# Point mutations in a nanobody designed against an LpdD-like protein

The target was the LpdD-like chaperone-like domain-containing protein from Bacillales.

Target sequence: MSIRPIRIRLRAVPMGDDLALLISGGREHIGAVATAYREGDGVKVETHVLPGHREGELAAETARLAALSLNCTVTVAMGIHQDEATREEIDHIVGTVRRLVEKELGRRGFRDAESRS

Starting nanobody (VHH), numbered sequentially along the chain: QVQLVESGGGLVQPGGSLRLSCAASGFTISSYYMTWVRQAPGKGPEWIAVIAYGGPIARTDSTKGRFTISRDNAKNTLYLQMTSLKPEDTALYYCAKLSVTGNYLSIDYRGPGTQVTVSS

Predicted structure:
Amino acid sequence: MSIRPIRIRLRAVPMGDDLALLISGGREHIGAVATAYREGDGVKVETHVLPGHREGELAAETARLAALSLNCTVTVAMGIHQDEATREEIDHIVGTVRRLVEKELGRRGFRDAESRS
Amino acid sequence: QVQLVESGGGLVQPGGSLRLSCAASGFTISSYYMTWVRQAPGKGPEWIAVIAYGGPIARTDSTKGRFTISRDNAKNTLYLQMTSLKPEDTALYYCAKLSVTGNYLSIDYRGPGTQVTVSS
């Protein structure tokens, strides 16, 4: 029933008007990469998941949300590993990632919003 | 059939607050990305906030954190809490259901909208 702590880091790397998000925790690595961009009235996402890894859906979700919020291209590289993680520990990891992403998008929105009207 | 009906708009003074509601029928809102969009006169549509079916949200930077999207799954209703309203927030606000086809996420259905007018 207990949740072991895990440190999850998010690092945002600008590339012109676009963005790369590097999200890692526990034994750091790359498990999945997702790139999202605005097209027409929607968002396309391309996801690459390495064998044996489960970060694909979270990476794609993160990329979609960031591309929607920032109206730019976003690539997410994600690798989070915790040995023998329970369902509750996985849910905690997902929640932590989502909170970090929401915080980062809010921070960047302040910087970018001042150029719009 | 899919239906989205917005309510809660109206005339409000600058600095005021409003809570917009979007009652959904014909589908379960927790199974889809849902969004609020606004359209001001003479401008194109602007995505305000989106909530993913797992619960996370993203917000446009133009509202500077003043607006919060949420949902009540038991009532199948989406909300937009608006605070510190400014005249530039005047627009038609509508909610929309998003769908994924292949790798493409887009608006599938939108409601008719509710007017928000911020004026002294």

All structures and binding effects described here were predicted by computation, and none was measured.

## 1. Pro56→Asn

Pro56→Asn on the binder left predicted binding level with the starting design, which remained the incumbent. In CDR2, the proline rested against target Leu65 and Arg98. Asparagine kept both contacts and added a hydrogen bond to target Glu61, which may have done little more than replace bonds to water.

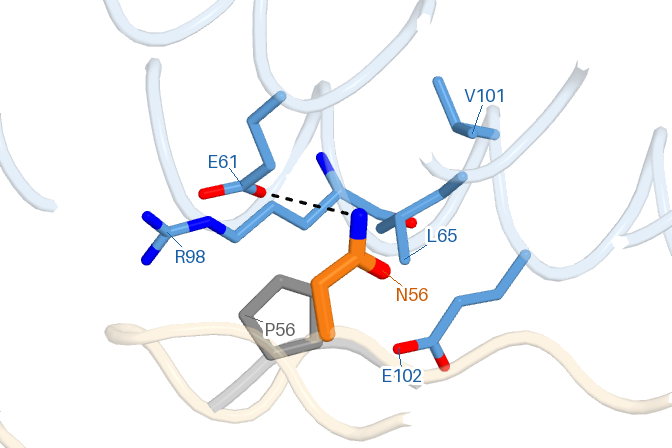
Pro56→Asn, with the old side chain in gray, the new one in orange, and target Glu61, Leu65, Arg98, Val101 and Glu102 in blue. In every panel, a dashed line is a polar contact in that particular model; the description keeps to bonds found in a majority of the models.

## 2. Val50→Leu

In the modelled complex, Val50→Leu was an affinity-neutral change and was not kept. This CDR2 side chain moved from target Leu68 to Leu65 and Phe110 as the pose shifted. Binder Ile57 and Arg59 gained main-chain hydrogen bonds with target Gly106 and Phe110, respectively, but the new arrangement apparently offered no net advantage.

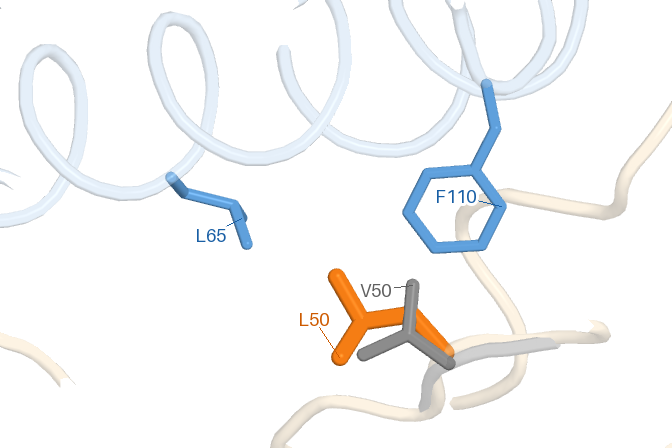
Val50→Leu near target Leu65 and Phe110, with the old binder laid onto the new pose.

## 3. Pro56→Tyr

In silico, Pro56→Tyr was not expected to alter affinity appreciably, and proline stayed. Tyrosine preserved the contacts with target Leu65 and Arg98, reached Glu61, Thr62, Val101 and Glu102, and hydrogen-bonded to Thr62. Losing proline's rigidity may have offset the wider coverage.

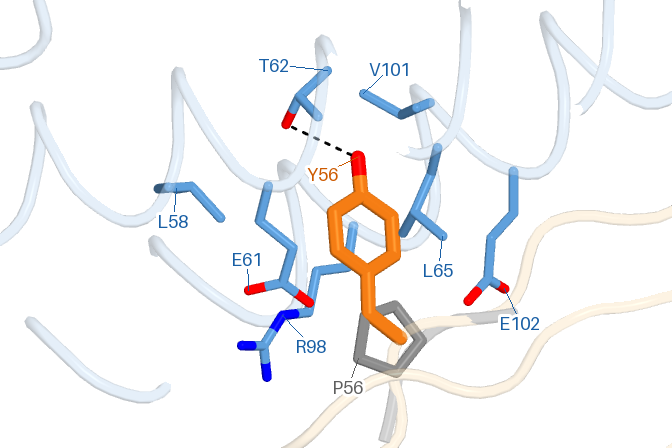
Pro56→Tyr among target Leu58, Glu61, Thr62, Leu65, Arg98, Val101 and Glu102.

## 4. Ser106→Val

The prediction for Ser106→Val was strongly affinity-reducing. The CDR3 serine only grazed target Gly42, yet the valine candidate could not be placed reliably on the target. So slight a contact does not explain the loss; a β-branched residue may have disturbed the shape of the loop.

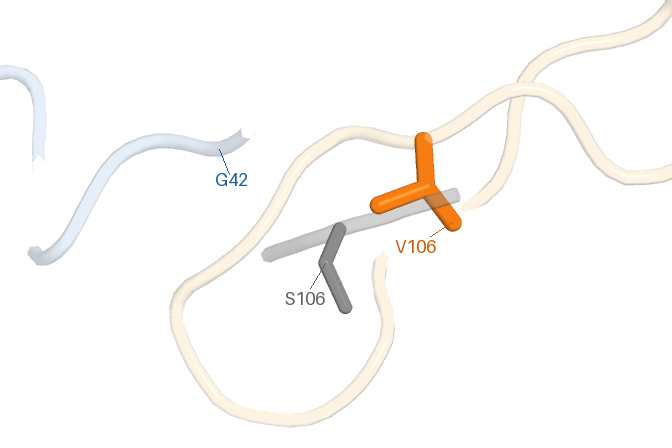
Ser106→Val beside target Gly42.

## 5. Ala58→Thr

Ala58→Thr, when modelled in the incumbent, seemed inconsequential for binding and was set aside. The CDR2 alanine lay against target Leu65 and Ser69, whereas threonine touched Ser69 and Phe110. Binder Trp47 and Thr60 also met Phe110, and binder Arg59 formed a main-chain hydrogen bond with it. These gains may have been balanced by the lost Leu65 contact.

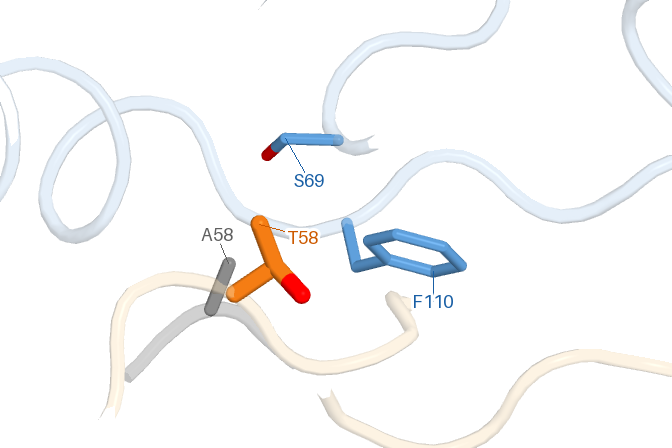
Ala58→Thr near target Ser69 and Phe110, with the old binder laid onto the new pose.

## 6. Tyr33→Phe

Predicted binding by the Tyr33→Phe candidate surpassed that of the incumbent, and the mutation was carried forward. The CDR1 tyrosine had leaned on target Arg64 and hydrogen-bonded to it. Phenylalanine gave up that bond but contacted Glu61, Arg64 and Leu65, while binder Val50 gained target Leu65 and binder Tyr53 gained target Glu61. Removing the hydroxyl probably let the ring settle against the helix, where even charged side chains offer nonpolar stems.

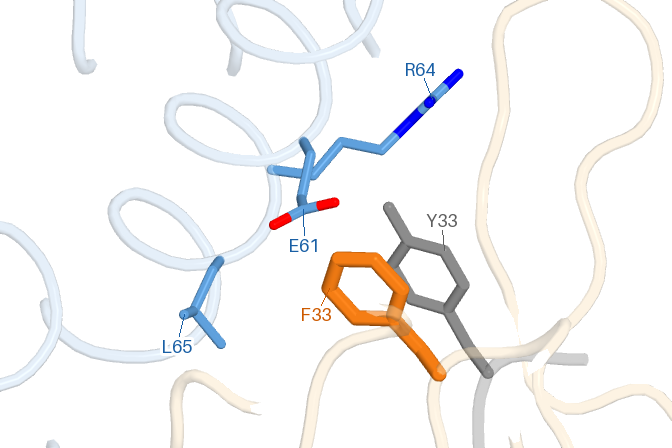
Tyr33→Phe with target Glu61, Arg64 and Leu65.

## 7. Arg59→Phe

Arg59→Phe on the binder sent predicted binding far below the incumbent's. The CDR2 arginine had shared a main-chain hydrogen bond with target Phe110, and the candidate yielded no dependable complex. Phenylalanine could in principle make the same bond, so that contact alone does not account for the result.

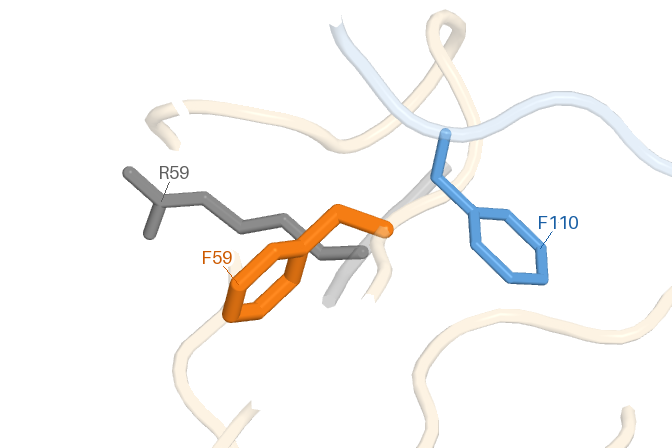
Arg59→Phe near target Phe110, with the candidate laid onto the earlier design's pose.

## 8. Ile57→Lys

For the computed complex, Ile57→Lys was an affinity-enhancing change, and it joined Phe33 in the incumbent. Both residues at this CDR2 position touched target Glu102, but lysine added a backbone hydrogen bond to it, and binder Arg59 gained one to target Ser69. A positive charge plausibly suited the nearby glutamate, although no salt bridge was modelled.

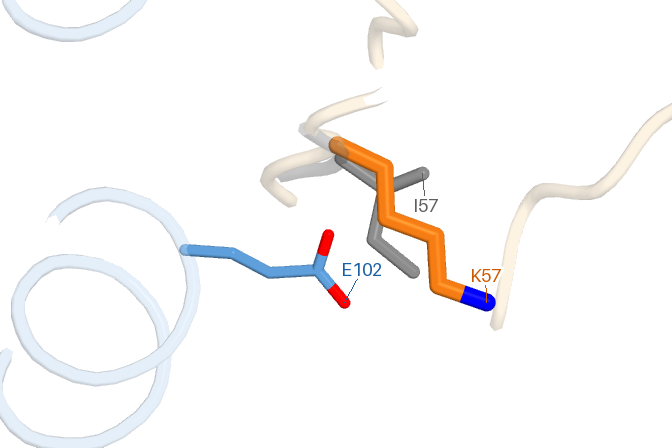
Ile57→Lys beside target Glu102.

## 9. Tyr104→Glu

In silico, Tyr104→Glu was expected to lower affinity sharply. The CDR3 tyrosine lay across target Glu39, Gly42, Val43 and Lys44 and hydrogen-bonded to the backbone of Glu39 and Gly42. With glutamate, the binding mode became uncertain. Loss of the ring, together with a negative charge near target Glu39 and Asp41, was a likely cause.

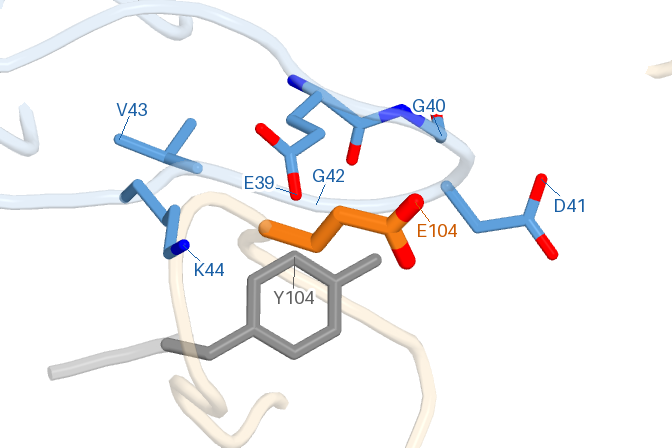
Tyr104→Glu near target Glu39 through Lys44, with the candidate laid onto the earlier design's pose.

## 10. Tyr53→Pro

Tyr53→Pro was computed to be affinity-enhancing and was retained alongside Phe33 and Lys57. The CDR2 tyrosine had rested on target Glu61, which proline only brushed. The contacts therefore do not explain the gain; proline may have stiffened the loop in a shape suited to the target.

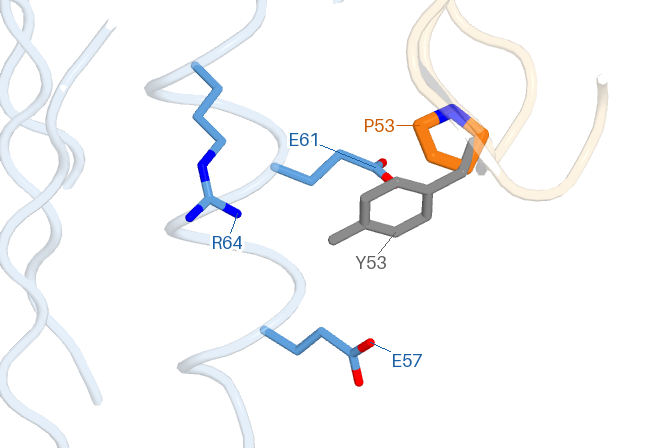
Tyr53→Pro with target Glu57, Glu61 and Arg64.

## 11. Asn103→Phe

Placed in the incumbent, Asn103→Phe appeared highly unfavorable to predicted binding. The CDR3 asparagine contacted target Lys44 and Val45, paired its main chain with that of Val45, and made further hydrogen bonds to the Val45 backbone and to Glu46. Phenylalanine kept only the main-chain pairing, suggesting that this strand needed the amide's polar bonds.

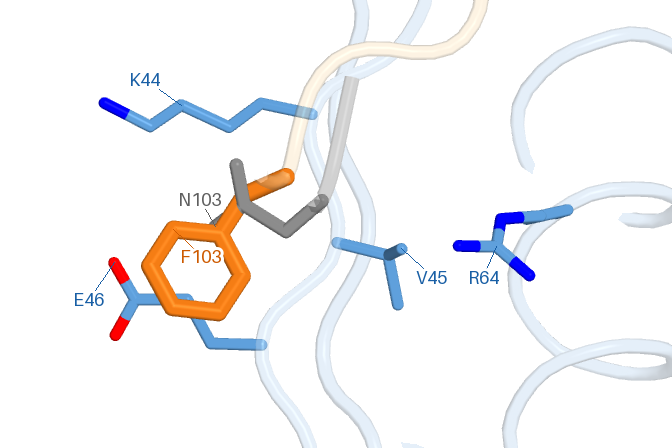
Asn103→Phe with target Lys44, Val45, Glu46 and Arg64.

## 12. Lys57→Asn

Modelled binding by the Lys57→Asn candidate trailed that of the incumbent, so lysine stayed. Asparagine preserved the backbone hydrogen bond to target Glu102 but no longer lay against that residue. Lysine's length, its charge or both thus seemed to contribute beyond the backbone bond.

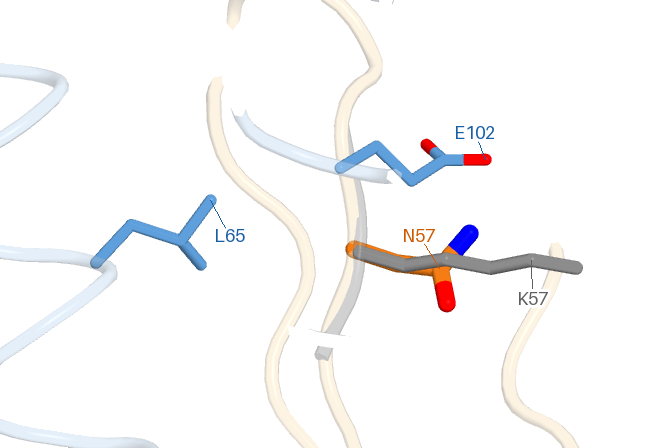
Lys57→Asn near target Leu65 and Glu102.

## 13. Leu105→Phe

Leu105→Phe in the binder's CDR3 brought predicted binding steeply down from the incumbent's. Leucine paired its main chain with target Val43 and touched Arg64. Phenylalanine kept both interactions and added packing against target Val43 and Leu68. However, binder Phe33 lost Leu68, and binder Asn103 lost its packing and side-chain hydrogen bond with target Val45. The larger ring probably crowded out more valuable contacts.

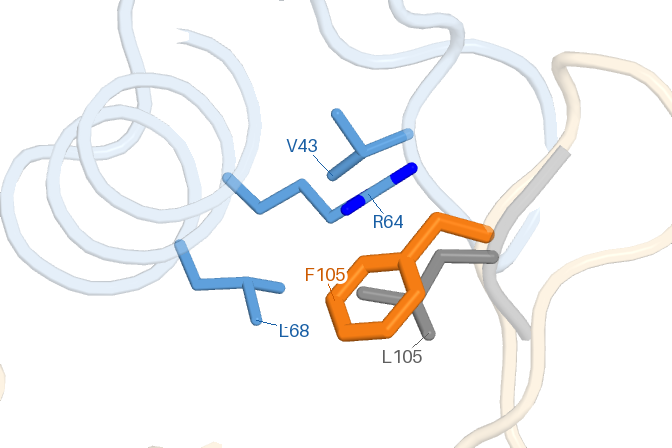
Binder Leu105→Phe with target Val43, Arg64 and Leu68.

## 14. Pro56→Met

In the predicted complex, Pro56→Met was affinity-neutral and was not adopted. Methionine extended proline's contacts with target Leu65 and Arg98 to Glu61, Thr62, Val101 and Glu102, while binder Lys57 lost its packing against Glu102. As with asparagine and tyrosine, extra contacts here brought no evident benefit.

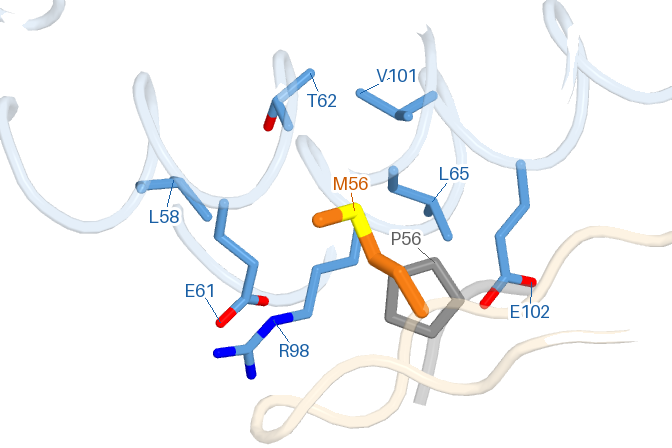
Pro56→Met among target Leu58, Glu61, Thr62, Leu65, Arg98, Val101 and Glu102.

## 15. Leu98→Asp

By computation, Leu98→Asp was expected to weaken affinity greatly. This CDR3 leucine made only glancing contact with target Leu68, but no trustworthy pose emerged with aspartate. That contact hardly explains the loss; a charge at the base of the loop may have disrupted the binder's own nonpolar packing.

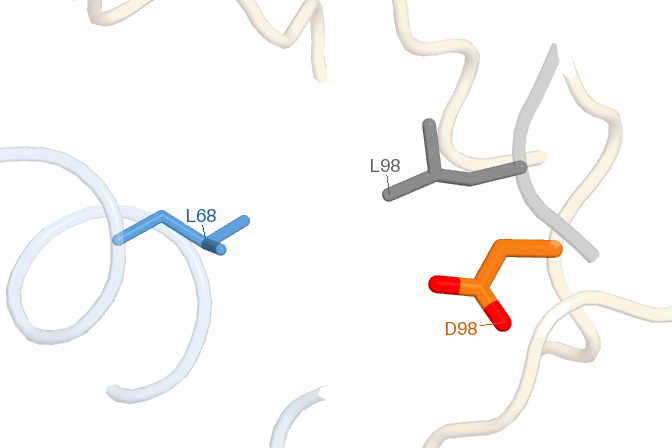
Binder Leu98→Asp near target Leu68.

## 16. Ala52→Tyr

The modelled effect of Ala52→Tyr was severely affinity-reducing. The CDR2 alanine sat against target Glu61, and the tyrosine candidate had no well-defined placement. A space that accommodated a methyl group was probably too tight for an aromatic ring.

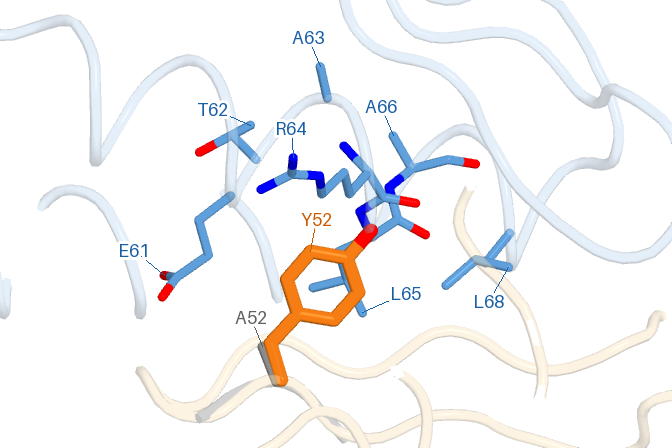
Ala52→Tyr near target Glu61 through Ala66 and Leu68, with the candidate laid onto the earlier design's pose.

## 17. Asn103→Trp

Asn103→Trp, when modelled in the incumbent, seemed very unfavorable to binding. Tryptophan kept the main-chain pairing with target Val45 and lay against Val45 and Glu46, but lacked asparagine's side-chain hydrogen bonds. Binder Lys57 also lost its backbone bond to target Glu102. As with phenylalanine, aromatic bulk apparently could not replace the small amide.

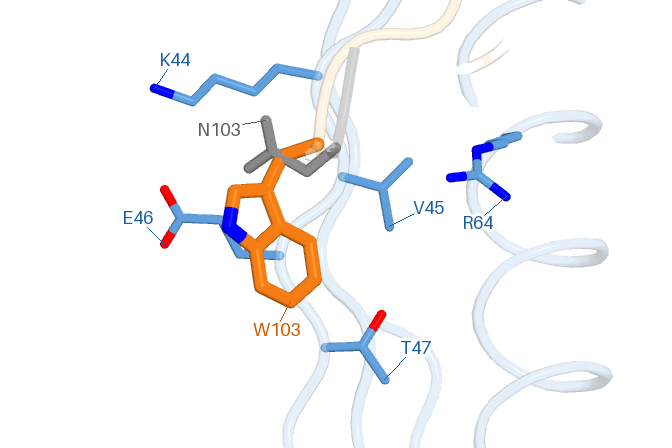
Asn103→Trp with target Lys44, Val45, Glu46, Thr47 and Arg64.

## Final design

The best design combined Tyr33→Phe + Tyr53→Pro + Ile57→Lys. It was predicted to bind far better than the starting nanobody, and its interface was modelled with confidence.

Final sequence: QVQLVESGGGLVQPGGSLRLSCAASGFTISSYFMTWVRQAPGKGPEWIAVIAPGGPKARTDSTKGRFTISRDNAKNTLYLQMTSLKPEDTALYYCAKLSVTGNYLSIDYRGPGTQVTVSS

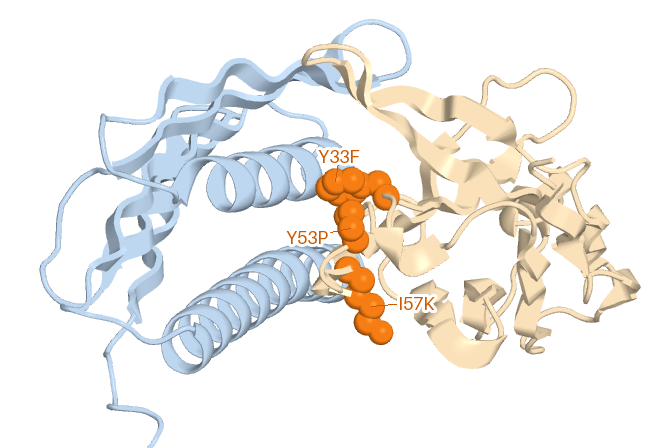
The final complex, with the target in pale blue, the binder in pale orange and the side chains that differ from the start as orange spheres.

## What the predictions favored

The predictions favored a binder that engaged both the target's helices and its neighboring strands. On the helices, binder Phe33 covered target Glu61, Arg64, Leu65 and Leu68, and the ring did better without a hydroxyl. Nonpolar binder Trp47, Val50 and Ala58 added cover over those leucines. In CDR2, the preferred residues were a small alanine at 52, proline at 53, and a long, positive lysine at 57 beside target Glu102.

Along the strands, CDR3 paired its main chain with target Val43 and Val45. Here the models favored a small hydrogen-bonding amide at binder position 103, a tyrosine at 104 reaching the backbone of target Glu39 and Gly42, and leucine over a larger ring at 105.

The models argued against aromatic bulk at binder positions 52, 59, 103 and 105, acidic residues at 98 and 104, and valine at 106, even where the original residue scarcely met the target. Positions 50, 56 and 58 tolerated the mutations tried, but added contacts there did not improve predicted binding.